The target is a putative Se/S carrier protein-like domain-containing protein from Treponema, possibly just one domain of it.

Target sequence: MNNEYLITFHTHFQALTCMRILEKNGLVKNGSVVIKLIPVPREVSSSCGTAVRLNLKKDIVFDKNYFNEIERDEFFKLGEDGKYIPV

Starting nanobody, numbered sequentially along the chain: QVQLVESGGGLVQAGDSLTLSCAASGRTSSINNMGWFRQHPGKEREFVASINLIVGLLYYADSVKGRFTISRDDVKNMVYLQMNSLKPEDTAVYYCAARLSNDPLDRPENVDYWGQGTQVTVSS

Predicted complex (target, then binder):
Amino acid sequence: MNNEYLITFHTHFQALTCMRILEKNGLVKNGSVVIKLIPVPREVSSSCGTAVRLNLKKDIVFDKNYFNEIERDEFFKLGEDGKYIPV
Amino acid sequence: QVQLVESGGGLVQAGDSLTLSCAASGRTSSINNMGWFRQHPGKEREFVASINLIVGLLYYADSVKGRFTISRDDVKNMVYLQMNSLKPEDTAVYYCAARLSNDPLDRPENVDYWGQGTQVTVSS
């Protein structure tokens, strides 16, 4: 079962910066973590914006408490019901 | 410029739990990855677990997944390895490791700084 996370941002530039940093990570480069720039889903925010979606293989864990050097807004995890839940 | 000191190793019984600690000092703000490797007698060091402190990605070797948990206390500059459901095959010298780049800490040749090692022995 893939673990899926969503990161939202205050600006599009923050989202692009996040993408560039993640793209250099070896787990992203080898396909263990798949990242995509997507529009913020309506269920997450009423405002327009850009988010980064992460899909992780089962042996990879994401912990927002260690996501320290990248400017962002909020973190969400895709729940069992298919809805994003704030984390 | 970075010093790593492990502690918490010892002799335990199969099924027991043990927590290893790694204290980092020096220019620790330059560290992007920390993790644990282990060396079985007569073997090369093998990857156990790592944490990327920039993007919050944690990665585990298949042999320890579900049993071991890596964590960090940013205030104390400590990294921990919680080892549960220990097996005799987990017997090894455990090494704390650090990497300065944002690339994963997943192979011994990618390590910038090693600790001295702490022995973990699991008896049946």

All structures and binding effects described here are computed rather than measured, so however plausible, they remain predictions.

What happens when the nanobody changes from L to I at position 58 and D to N at position 103?

Prediction: The modelled interface deteriorates. In the parent sequence, L58 in CDR2 forms a backbone hydrogen bond with target V61, and D103 in CDR3 makes a salt bridge with target K29. The variant has no reliable placement. Losing the charge may matter, but the two swaps cannot be separated.

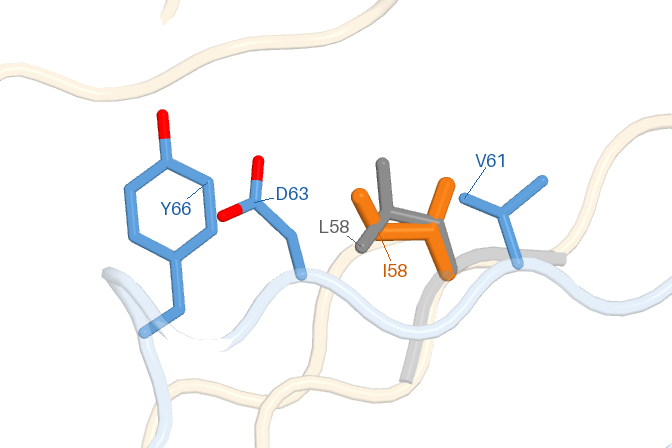
L to I at position 58 near target V61, D63 and Y66, with the old side chain gray, the new one orange and target residues blue. In every panel, a dashed line is a polar contact in that particular model; some don't hold up in repeat predictions, and the text doesn't count them.

How does CDR2 respond to V to I at position 55 with L to P at position 57?

Prediction: Predicted binding is much weaker. The parent's V55 rests against target L22 and F67, and its L57 against target L27, V33 and F62. The variant cannot be placed with confidence. Proline lacks a backbone NH and could distort this stretch, although the bulkier I55 may contribute.

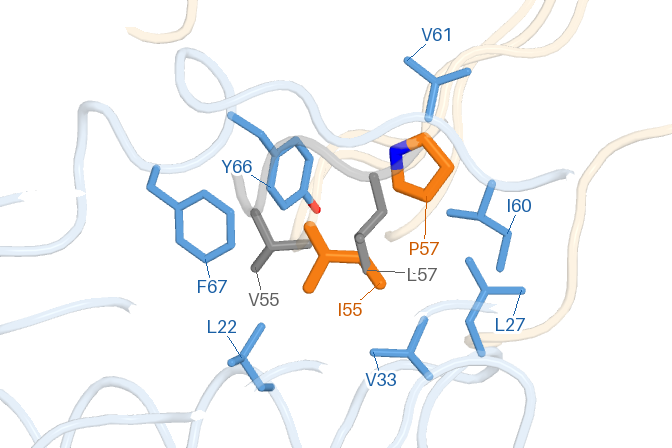
Swaps at positions 55 and 57, with target L22, L27, V33 and F67.

What about I to T at position 54, also in CDR2?

Prediction: Predicted binding is essentially unchanged, and the parent stays. Like isoleucine, threonine bonds to target N68 through its backbone and lies against target E69, though binder L57 loses touch with target F62. A hydrophobic side chain seems unnecessary at 54.

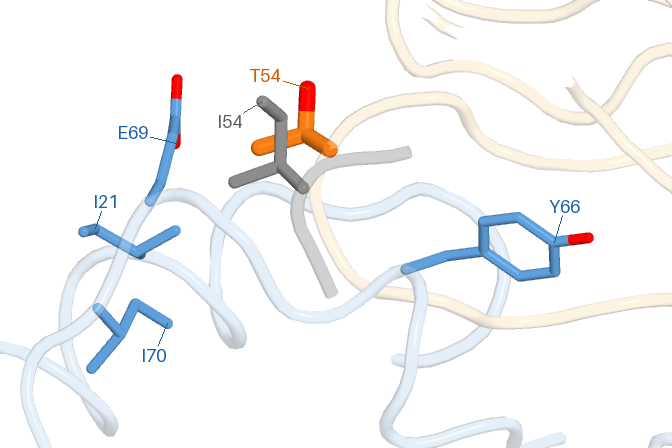
I to T at position 54, with target I21, Y66 and E69.

Suppose CDR2 takes N to S at position 52 and I to R at position 54?

Prediction: The pair is predicted to strengthen binding and joins the parent sequence. Where N52 only grazes target N25 and Y66, S52 hydrogen-bonds to N25. R54 gives up a backbone bond to target N68 but forms a salt bridge with target E69. Binder Y60 also gains a backbone bond to target D59. These polar gains plausibly outweigh lost contacts with target F62 and F67, though neither swap is tested alone.

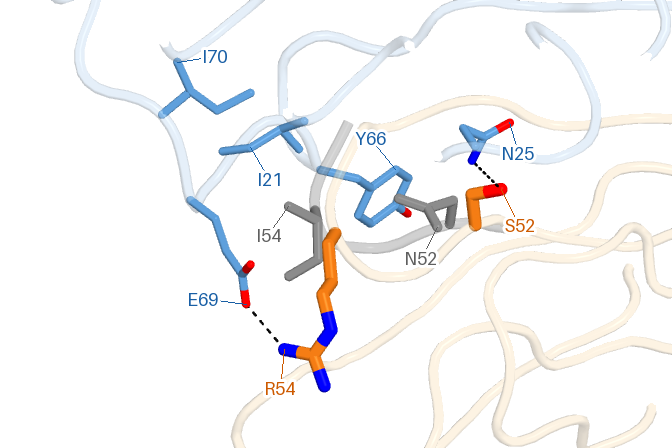
Swaps at positions 52 and 54, with target N25, Y66 and E69.

What follows from L to E at position 57 and Y to F at position 59?

Prediction: The modelled interface deteriorates sharply, leaving no dependable binding arrangement. The parent's L57 sits against target L27 and V33, and its Y59 against target D59 and I60. Putting a charge into a hydrophobic patch is the likelier cost, since the other swap removes only a hydroxyl.

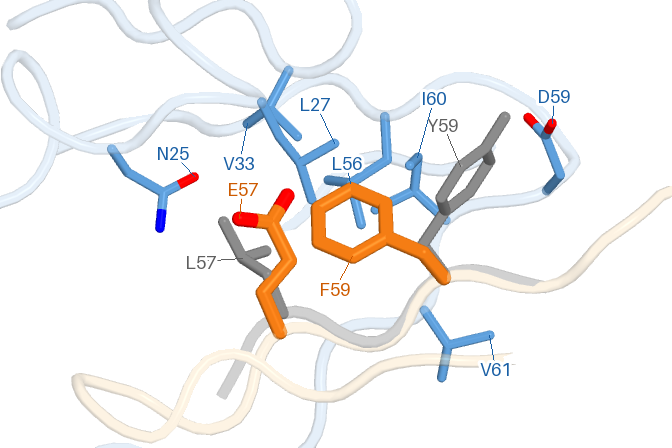
Swaps at positions 57 and 59, laid onto the earlier design's pose, with target L27, V33, D59 and I60.

How do S to D at position 52 and L to I at position 100 fare?

Prediction: Predicted binding is weaker. D52 keeps serine's hydrogen bond to target N25, and CDR3 position 100 has no lasting target contact with either side chain. Binder V55 even regains target F67, so the contacts do not explain the decline.

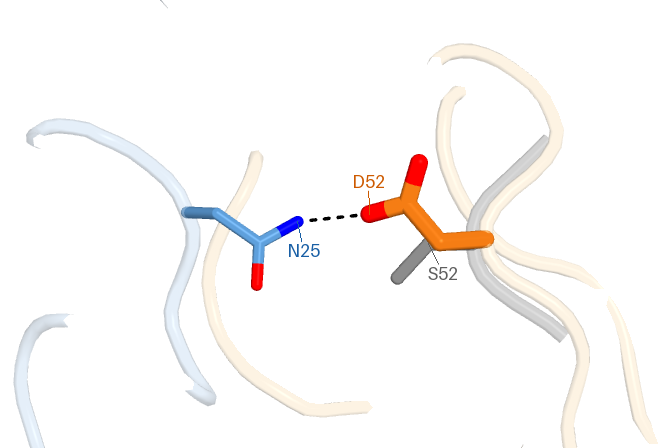
S to D at position 52, with target N25.

What does D to T at position 103 do on its own?

Prediction: This swap is predicted to weaken binding. In this parent, D103 only brushes target G26 and K29, while T103 brushes G26 alone. Even a loose attraction between aspartate and lysine may be worth keeping.

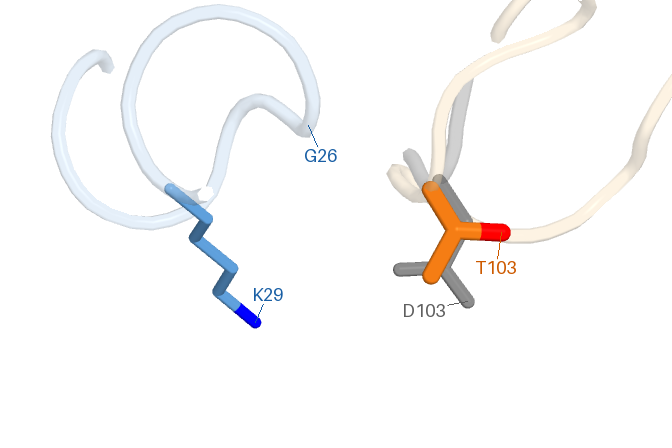
D to T at position 103, with target G26 and K29.

What is the effect of G to V at position 56 in CDR2?

Prediction: Predicted binding is far weaker. The parent's G56 makes backbone hydrogen bonds with target D63 and Y66, whereas the variant finds no convincing position. Having no side chain probably lets glycine bring the two backbones close together.

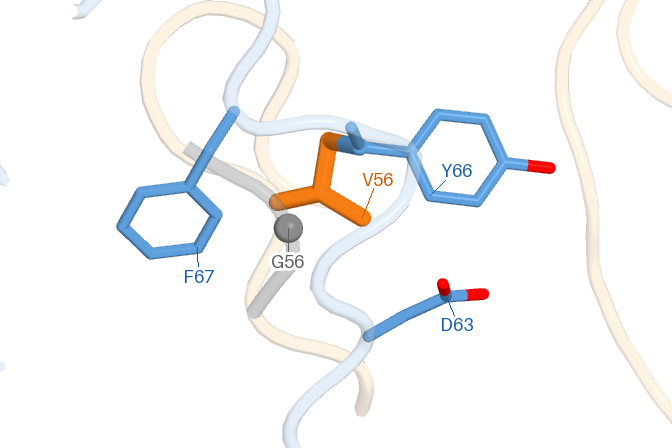
G to V at position 56, with target D63, Y66 and F67.

And if CDR2 takes I to L at position 51 with L to E at position 58?

Prediction: These swaps are predicted to weaken binding greatly. The parent's I51 leans on target Y66, and its L58 both touches target V61 and bonds to its backbone. The variant's placement is too uncertain to read. Glutamate may be unwelcome near target V61 and acidic D63, but the reshaped side chain at 51 could share the blame.

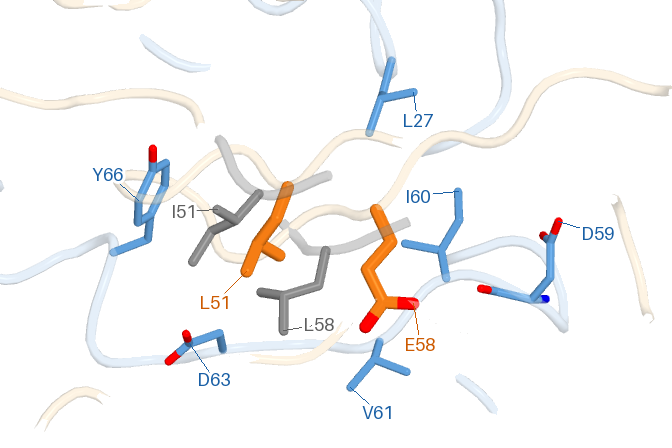
Swaps at positions 51 and 58, with target V61, D63 and Y66.

What comes of P to V at position 104 in CDR3?

Prediction: The modelled interface improves greatly, and this variant becomes the parent sequence. Proline contacts target G26, while valine reaches both G26 and L27. Binder Y59 now meets target L27 too. Better burial of that leucine is a likely reason, perhaps helped by freeing the loop from proline's ring.

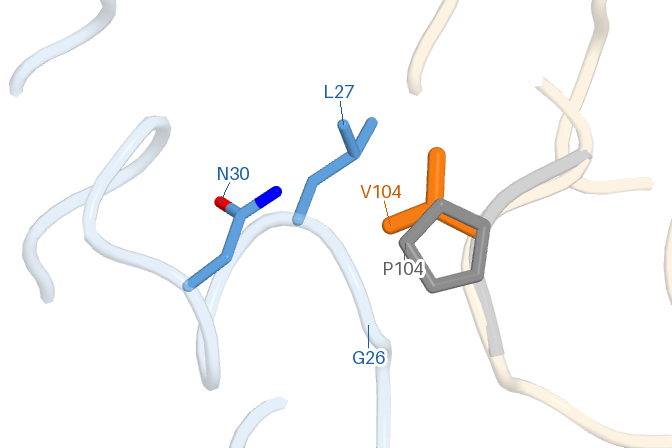
P to V at position 104, with target G26, L27 and N30.

How does G to M at position 56 play out?

Prediction: Predicted binding is much weaker. M56 touches target F62, D63, Y66 and F67 and keeps the backbone bond to D63, but loses the one to Y66. Binder R54 also loses the backbone bond it makes to target N68 in this parent. Together with the valine result, this suggests that a side chain here disrupts backbone pairing, whatever contacts it adds.

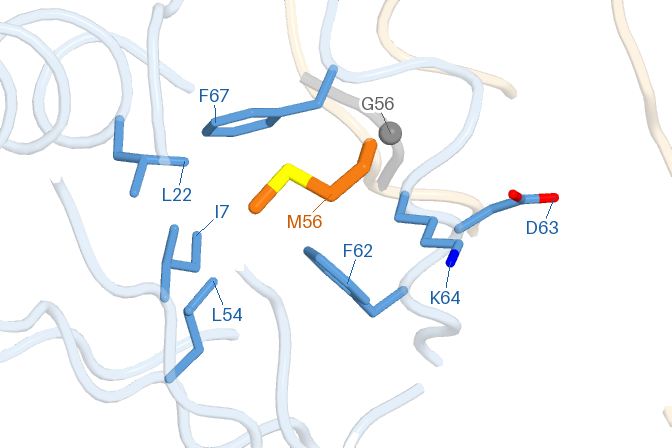
G to M at position 56, with target L22, F62, D63 and F67.

What about L to G at position 53 in CDR2?

Prediction: The modelled interface is about as good as before, so the parent stays. L53 skims target Y66 and N68, and G53 skims target N25. Binder V55 gains a backbone bond to target Y66, while links from binder R54 and D74 to target E69 and N68 disappear. The gains and losses may cancel.

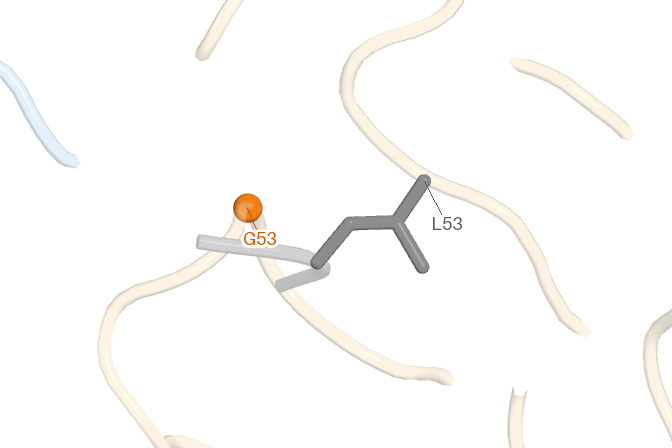
L to G at position 53, with no target residue near enough to draw.

What if CDR3 takes N to Y at position 102 and D to Y at position 103?

Prediction: The modelled interface deteriorates severely. Y102 keeps asparagine's backbone bond to target G26 and adds contact with target K24. Y103 lies against target K29 but cannot form the salt bridge that D103 makes in this parent. That loss fits the earlier threonine result, though Y102 may also cost something.

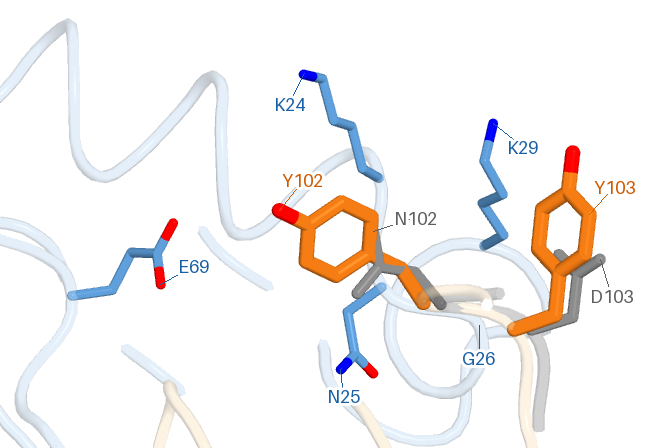
Tyrosine swaps at positions 102 and 103, with target K24, G26 and K29.

How does L to F at position 58 compare?

Prediction: The swap is predicted to weaken binding substantially. F58 preserves leucine's backbone bond and contact with target V61, and extends to target D63 and Y66. Binder V55 and L57 add contacts as well. The ring may be a strained fit, but the contacts alone do not account for the drop.

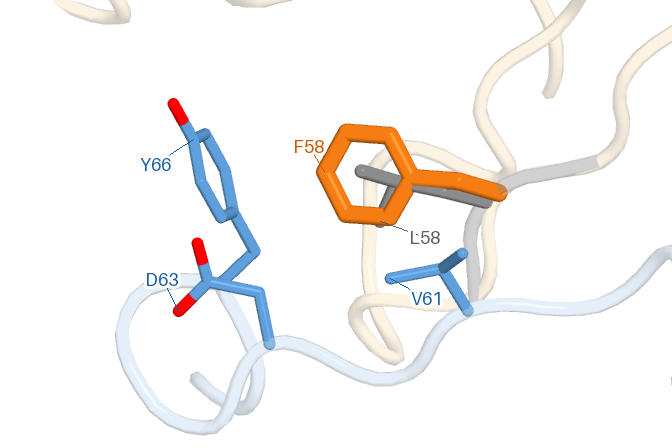
L to F at position 58, with target V61, D63 and Y66.

What results from R to I at position 54 with N to Y at position 102?

Prediction: Predicted binding is weaker. I54 retains the backbone bond to target N68 but loses arginine's contact and salt bridge with target E69. Y102 again touches target K24 and bonds to G26. Losing E69 is a plausible cause, although the tyrosine cannot be ruled out.

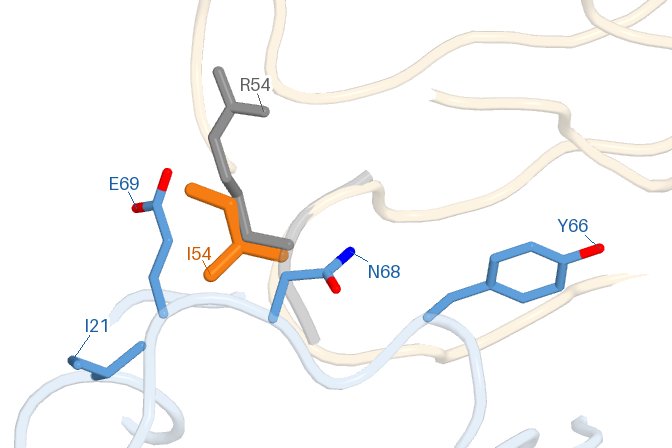
R to I at position 54, with target I21, Y66, N68 and E69.

What happens with R to G at position 54 and Y to K at position 59?

Prediction: Predicted binding is stronger, and both swaps enter the parent sequence. G54 gives up the salt bridge but bonds through its backbone to target E69 as well as N68, and binder V55 gains a backbone bond to target Y66. K59 loses tyrosine's contact with target L27, keeps target I60 and forms a salt bridge with target D59. An unfavorable approach between that aspartate and binder D62 also disappears. Closer backbone pairing, better charge matching or both could explain the gain.

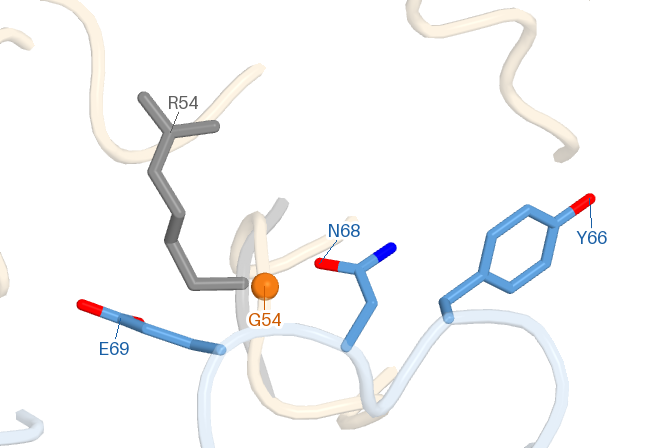
R to G at position 54, with target Y66, N68 and E69.

What does N to D at position 102 bring?

Prediction: Predicted binding hardly changes, and the parent is retained. D102 keeps the backbone bond to target G26 and touches target K24 without forming a salt bridge, while binder K59 loses some contact with target D59. The added charge appears to offer little.

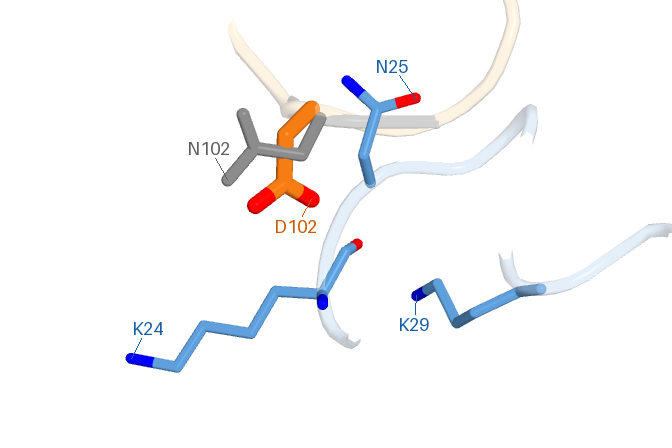
N to D at position 102, with target K24, N25 and K29.

How do G to I at position 54 and N to Y at position 102 fare together?

Prediction: The modelled interface deteriorates. I54 loses glycine's backbone bonds to target N68 and E69 and makes only glancing contacts, and binder V55 loses its bond to target Y66. Y102 keeps the bond to target G26 and adds K24. Disturbed backbone pairing is a reasonable explanation, but the tyrosine's share is unknown.

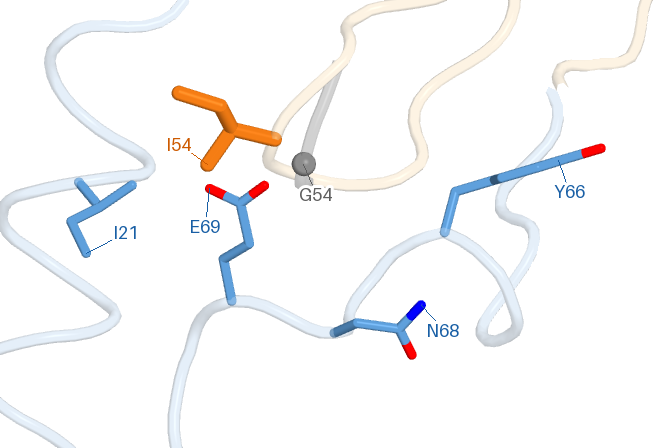
G to I at position 54, with target I21, Y66, N68 and E69.

The best design overall carries N to S at position 52, I to G at position 54, Y to K at position 59 and P to V at position 104. Its interface is modelled with confidence, and its predicted binding is far stronger than the starting nanobody's.

Final sequence: QVQLVESGGGLVQAGDSLTLSCAASGRTSSINNMGWFRQHPGKEREFVASISLGVGLLKYADSVKGRFTISRDDVKNMVYLQMNSLKPEDTAVYYCAARLSNDVLDRPENVDYWGQGTQVTVSS

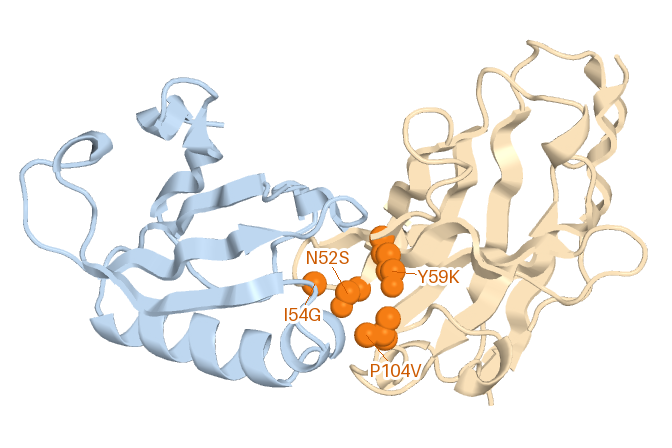
The final complex, with the target pale blue, the binder pale orange and side chains that differ from the start as orange spheres.

The predictions favor a binder whose CDR2 and adjoining Y60 pair backbone to backbone with target D59, V61, D63, Y66, N68 and E69. Glycine is preferred at binder position 56 and works well at 54 in combination with K59. Hydrophobic side chains of moderate size suit the rest of this stretch: binder I51 against target Y66, V55 against L22, L57 against L27 and V33, and L58 beside V61. In CDR3, valine at 104, covering target G26 and L27, gives the clearest gain from a single swap.

Around these, the models favor binder S52 bonding to target N25, a lysine at 59 facing target D59, and an aspartate at 103 near target K29. Position 53 tolerates glycine, and 102 accepts asparagine or aspartate. The predictions argue against adding a side chain at 56, placing phenylalanine at 58 or removing the charge at 103. Proline at 57, glutamate at 57 or 58, and tyrosine at 102 also look risky, though each appears only alongside another swap.